# Editing a minibinder against a glutathione S-transferase C-terminal domain

This site posed a problem of mixed chemistry: a binder had to cover greasy helical surfaces while accommodating the arginines and lysines beside them. The target was a glutathione S-transferase C-terminal domain-containing protein from Pseudomonadota, and the minibinder had 92 residues.

Target sequence: MSKFLDPNIGALMTLWESTLGATPWFAGTQITGADILMSFPVEASMSRGAPAGGFPNLARFLNTIKARPAYQRALAKGGPFELLS

Starting binder: SDEEIEKEIEEIFKKLIKIMLGKDASQKLIDKIAKPQTTIAMEFAKEFPSLKAFLKDLKKFAKKLVRVLKAEGFGDDDDDDDYEEFLDFLNN

Predicted complex (target, then binder):
């Protein structure tokens, strides 16, 4: 919990936002394991540490991940996913 | 085996979650978050040539992420052991 209030999370979110501004996925033009790995830290940071105005590229990334068939199949198997508040 | 690879994938998420949540995170909370993340990862792995290829790709990026987290000062002295343990795991 405290790490998501850490000032350094903002610097990380800015770095991740900039990366996704240059490419649609963290490793380039195609989804890879990098994006699956990053989906948790991005979602956790957005829910707890996002400043007013948000991070549009991070938000787009999460929505794109959640729209993919693989994510929808995982939902059907395990039910709704929630990060703790 | 596929079961062993799935366990390695889950362990990657557990170690990442521990670093991201800090030492206040209980093992029960870590396990609760890691399970759905692993389920998601296993479904995405079906789009890769093999589960082994997916795991290799996941480990490759996890090493980069751990280094970025450490370099940005995301953690304290107690977390240094967690980073090294994670890197050791990723290199095996």
């Amino acid at each position: 919990m405290s790490k998501f209030l850490d000032p350094n999370i903002g610097a990380l979110m800015t770095l991740w936002e900039s990366t996704l501004g240059a490419t649609p996925w963290f490793a380039g033009t195609q989804i890879t394991g990098a994006d699956i790995l990053m989906s948790f830290p991005v979602e956790a940071s957005m829910s707890r540490g996002a400043p007013a105005g948000g991070f549009p590229n991070l938000a787009r990334f999460l929505n794109t991940i959640k729209a993919r068939p693989a994510y929808q199949r995982a939902l059907a198997k395990g039910g709704p996913f929630e990060l703790l508040s | 085996s596929d079961e062993e690879i799935e366990k390695e994938i889950e362990e990657i998420f557990k170690k990442l979650i521990k670093i991201m949540l800090g030492k206040d995170a209980s093992q029960k909370l870590i396990d609760k978050i890691a399970k759905p993340q692993t389920t998601i990862a296993m479904e995405f792995a079906k789009e890769f040539p093999s589960l082994k290829a997916f795991l290799k790709d996941l480990k490759k990026f996890a090493k980069k992420l751990v280094r970025v987290l450490k370099a940005e000062g995301f953690g304290d002295d107690d977390d240094d052991d967690d980073y090294e343990e994670f890197l050791d795991f990723l290199n095996n």

All structures and binding outcomes here were computed, not measured. Each mutant was built from and compared with the template, the best design so far. Edits always name binder residues.

## L29F/A62L

L29, in helix 2, grazed target L84, while A62, in helix 3, grazed target L37. L29F/A62L was a large predicted loss for binding. The mutant could not be placed reliably, perhaps because larger side chains crowded the interface or the binder's core.

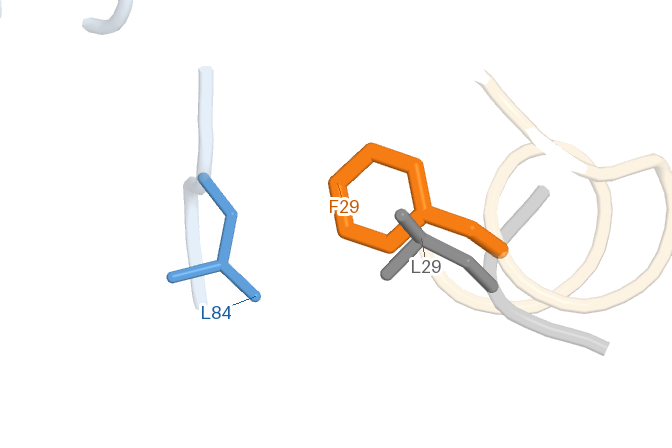
L29F near target L84, with the old side chain gray, the new one orange and target residues blue. Each close-up shows one of several predicted models, with close polar atoms joined by dashes; the text follows the consensus of the predictions, so the two can differ.

## L29I/E72Y

L29 changed alongside helix 3's E72, which touched target L12 and made a backbone hydrogen bond with target N8. Status of L29I/E72Y: predicted affinity roughly retained. Y72 lay against target A11, L12 and L15, while I29 found no lasting partner. The added hydrophobic contact may have offset losing the hydrogen bond and binder L69's contact with target L12.

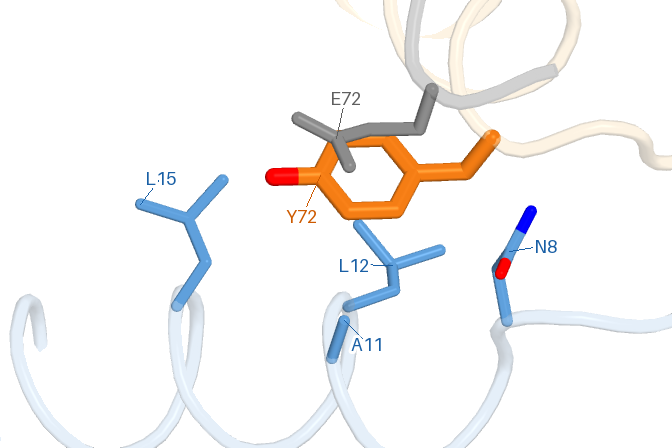
E72Y beside target N8, A11, L12 and L15.

## L69I/D79N

L69, in helix 3, rested on target L12, and D79, in helix 4, formed a salt bridge with target K3. The thing to know about L69I/D79N is that it left the predicted interaction about the same. I69 kept its partner, N79 lost the bridge, and binder I33 reached target L83. The bridge therefore seemed dispensable.

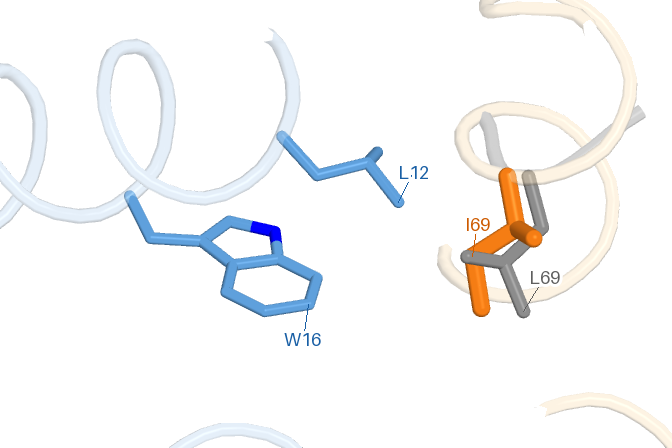
L69I near target L12 and W16.

## K46E/D57K

K46, in helix 2, sat near the like charges of target R73 and K77. D57, in helix 3, hydrogen-bonded to target G33's backbone. K46E/D57K was a severe predicted loss, with no dependable binding arrangement. Glutamate looked suited to its basic neighbours, but lysine could not replace aspartate as a hydrogen-bond acceptor, a possible cause.

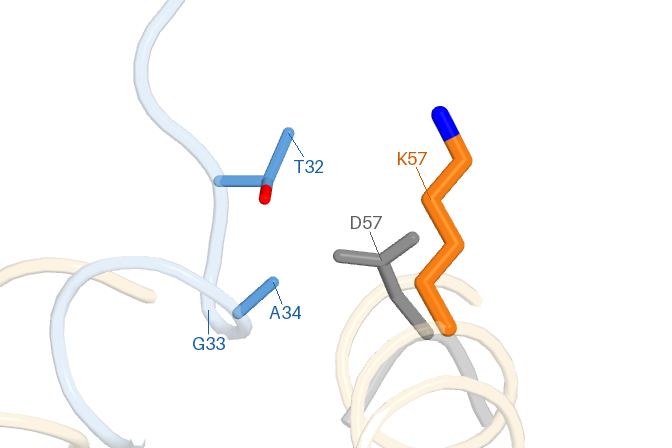
D57K beside target T32, G33 and A34.

## I40F/D57I/V68F/E72N

Helix 2's I40 nestled against target Y71, A74 and F81, and helix 3's V68 skimmed target L12 and L15. D57 and E72 supplied the hydrogen bonds already described. Status of this mutant: predicted affinity greatly diminished. Its placement was uncertain; bulky rings or a lost polar anchor could have been responsible.

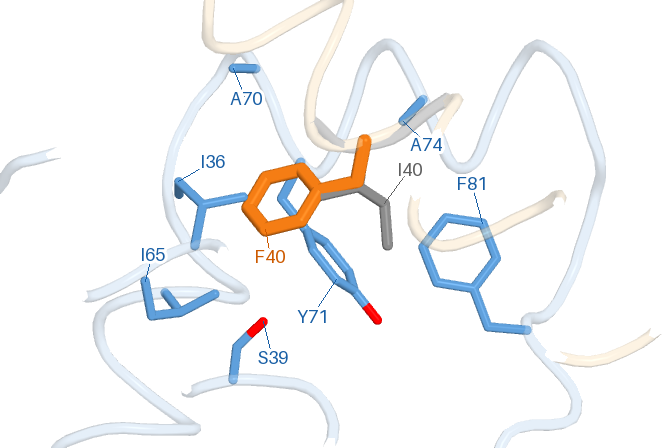
I40F among target I36, Y71, A74 and F81.

## E43A/K46Y/G73F/F74Y

E43, near K46 in helix 2, formed salt bridges with target R73 and K77. In the loop after helix 3, G73 made a backbone hydrogen bond with target N8, and F74 covered target K3, I9 and L12. These edits sharply weakened the predicted interaction, and no convincing complex emerged. Removing the acid or the flexible glycine plausibly contributed.

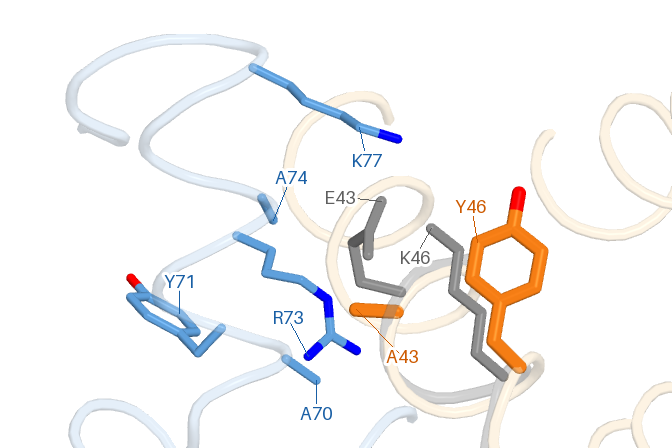
E43A/K46Y overlaid on the template's pose, near target R73 and K77.

## A41W/F44S/F74D/G75E

In helix 2, A41 brushed target I36, while F44 filled a pocket of target I31, I36, I65, R68, A70 and Y71. Loop residue G75, following F74, grazed target K3. The combination was a large predicted loss. W41 and S44 reached only target I36, and neither new acid held a contact. Emptying the pocket probably cost much hydrophobic burial.

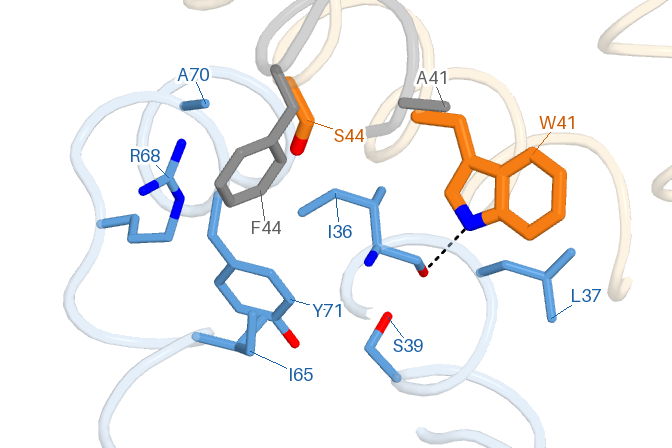
F44S/A41W near target I36, I65, R68 and Y71.

## E43L/F74W

E43 paired with the target's basic patch, and F74 lay on its N-terminal region. Status of E43L/F74W: predicted affinity far below the template's. The modelled docking was unreliable. Leucine could not form salt bridges, and tryptophan may have overfilled the loop's site.

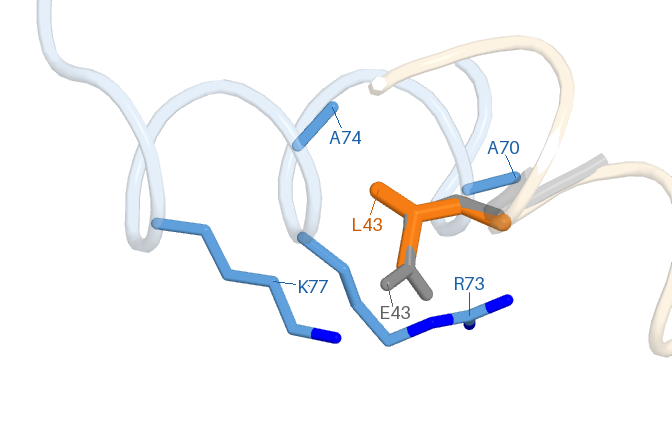
E43L overlaid on the template's pose, beside target A70, R73, A74 and K77.

## L16D/E47K

Helix 1's L16 touched target L37, F40 and P41, while helix 2's E47 formed a salt bridge with target R68. The thing to know about L16D/E47K is that it greatly weakened the predicted interaction. No trustworthy fit emerged, plausibly because one edit put charge against grease and the other turned attraction into repulsion.

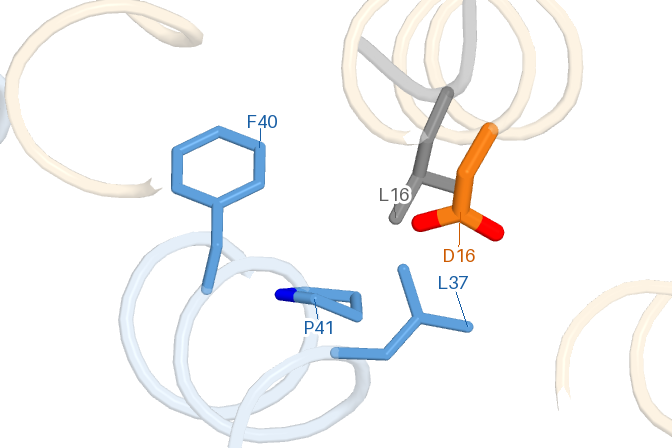
L16D against target L37, F40 and P41.

## Q37N/I40L/F44W/L58K

Helix 2's Q37 leaned on target F40, I40 and F44 flanked target Y71, and helix 3's L58 covered target G33 and L37. The set was a major predicted loss, leaving the binder's position unresolved. Reshaping the pocket residues or burying a lysine could each explain it.

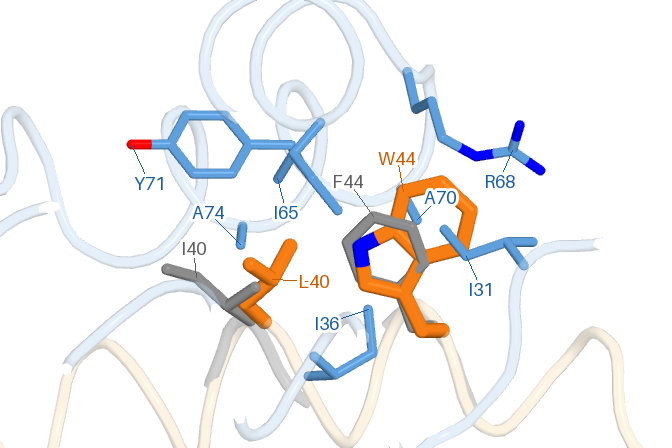
F44W/I40L overlaid on the template's pose, near target I36, I65, Y71 and A74.

## I17S/E43A/F44L/F61A

Helix 1's I17 touched target F40, E43 and F44 held the basic patch and pocket, and helix 3's F61 covered target A34, L37 and M38. Status of this mutant: predicted affinity steeply diminished. It lacked a credible bound structure, probably because side chains shrank across much of the interface.

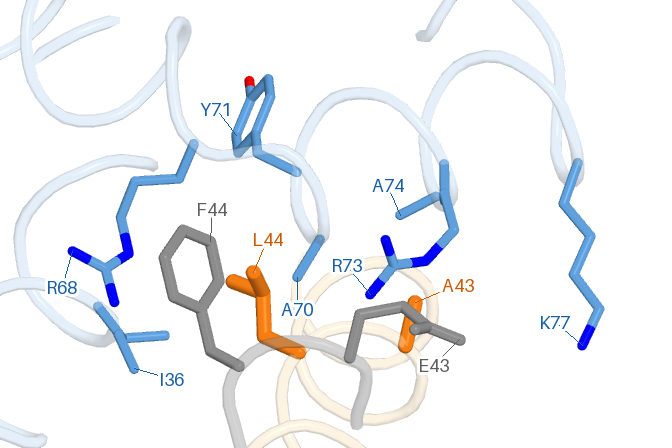
F44L/E43A near target I36, Y71, R73 and K77.

## K32T/E72D

Helix 2's K32 had no persistent target partner, while E72 contacted target N8 and L12. The thing to know about K32T/E72D is that it weakened the predicted interaction. D72 kept those contacts and T32 made none, leaving the decline unexplained, although both replacements generally favor helices less.

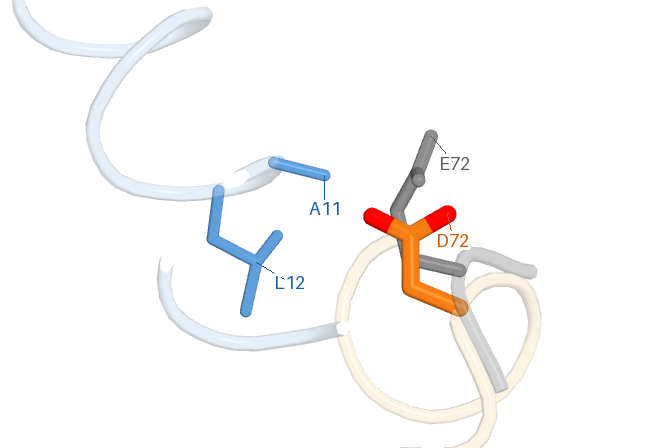
E72D beside target A11 and L12.

## L58I/F74V

L58 lay over target G33 and L37, and F74 over target K3, I9 and L12. L58I/F74V was a predicted gain for binding and became the template. I58 kept its partners, while V74 settled on target N8 and I9. Binder E47 gained a bridge to target R73 and binder F48 reached target I31, although binder L16 and L65 left target L37. The compact valine may have let the binder reseat, but neither edit was tested alone.

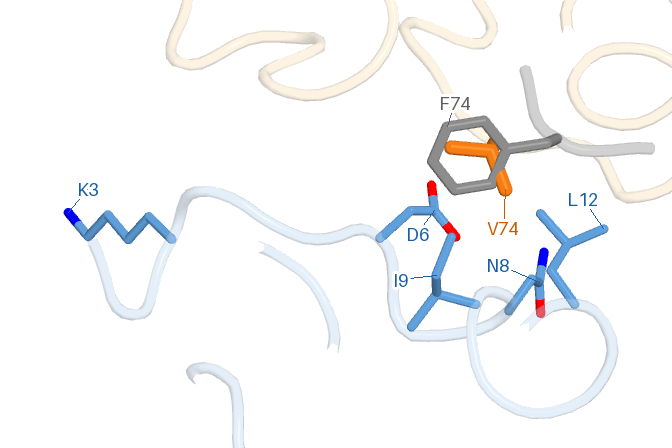
F74V near target K3, N8, I9 and L12.

## F61E/R67K/L69I/E72L

Along helix 3, F61 now touched target F26, A34 and M38, R67 had no regular partner, L69 skimmed target L12, and E72 contacted target N8 and L12. Status of these edits: predicted affinity improved, making this the new template.

E61 lay along target A34, L37 and M38, I69 met target K3, L72 covered target A11 and L12, and K67 stayed unengaged. Binder I19 and M20 gained backbone hydrogen bonds with target K3. Those bonds and leucine's fit to a nonpolar patch may have helped together; glutamate's stem apparently sufficed at position 61.

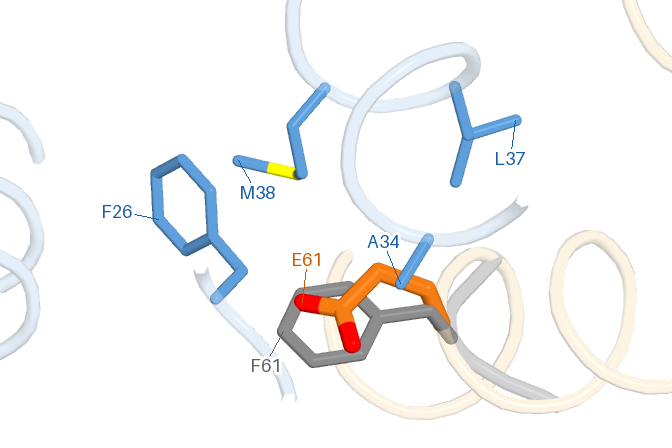
F61E beside target F26, A34, L37 and M38.

## I19V/E47K/E61A/L65M

Helix 1's I19 hydrogen-bonded with target K3, E47 paired with target R68, E61 spanned target A34, L37 and M38, and helix 3's L65 touched target W16, M38 and P41. These edits greatly weakened the predicted interaction. M65 kept its partners, but V19 disengaged, K47 only grazed target R73, and A61 retained just target A34. Lost charge pairing and coverage likely combined.

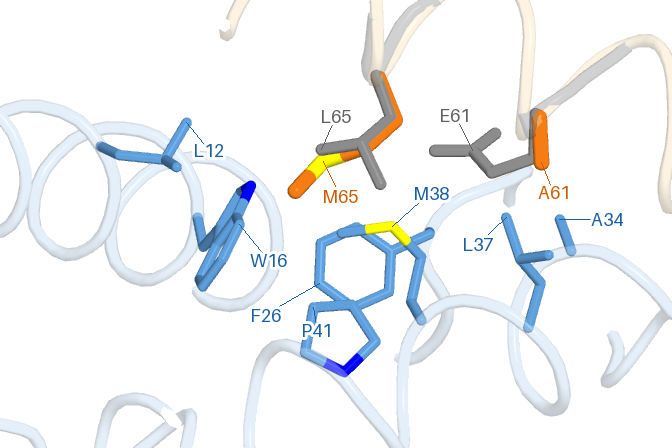
L65M/E61A near target W16, A34, L37, M38 and P41.

## Q37R/N91D

Q37 rested on target F40, while helix 4's N91 had no stable target contact. Q37R/N91D was roughly binding-neutral in the prediction and was not carried forward. R37 kept its partner and added a salt bridge with the target's own E43; D91 remained uninvolved. The cost of shedding water may have cancelled the bridge's benefit.

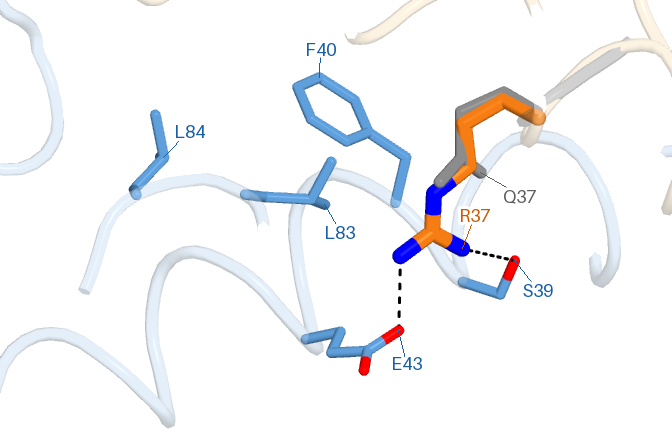
Q37R near target F40 and E43.

## What this target wants from a binder

The best design combined L58I/F74V with F61E/R67K/L69I/E72L. It had a confidently modelled interface and was predicted to bind far better than the start.

Final binder: SDEEIEKEIEEIFKKLIKIMLGKDASQKLIDKIAKPQTTIAMEFAKEFPSLKAFLKDIKKEAKKLVKVIKALGVGDDDDDDDYEEFLDFLNN

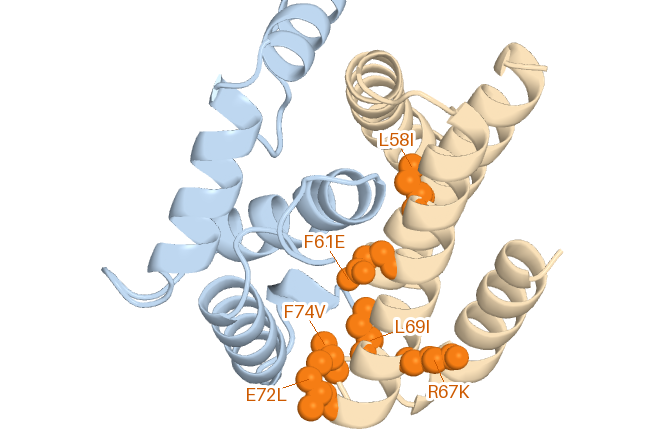
The final complex, with the target pale blue, the binder pale orange and changed side chains as orange spheres.

Because edits came in groups, preferences at single positions remain inferences. The predictions favored keeping binder F44 in the pocket by target I36 and Y71, with I40 alongside. They also favored hydrophobic side chains at binder positions 13, 16, 17 and 58 over target L37 and F40, and acids at 43 and 47 facing target R73, K77 and R68.

Near the target's N-terminus, the favored design had compact valine at binder position 74, leucine at 72 and backbone hydrogen bonds from helix 1. Position 61 appeared to need enough length to reach target M38, though no ring.

The predictions disfavored mutants that resized binder F44, removed the acids at 43, 47 or 57, charged position 16 or 58, or enlarged position 74. Gaining or losing a peripheral salt bridge made little computed difference.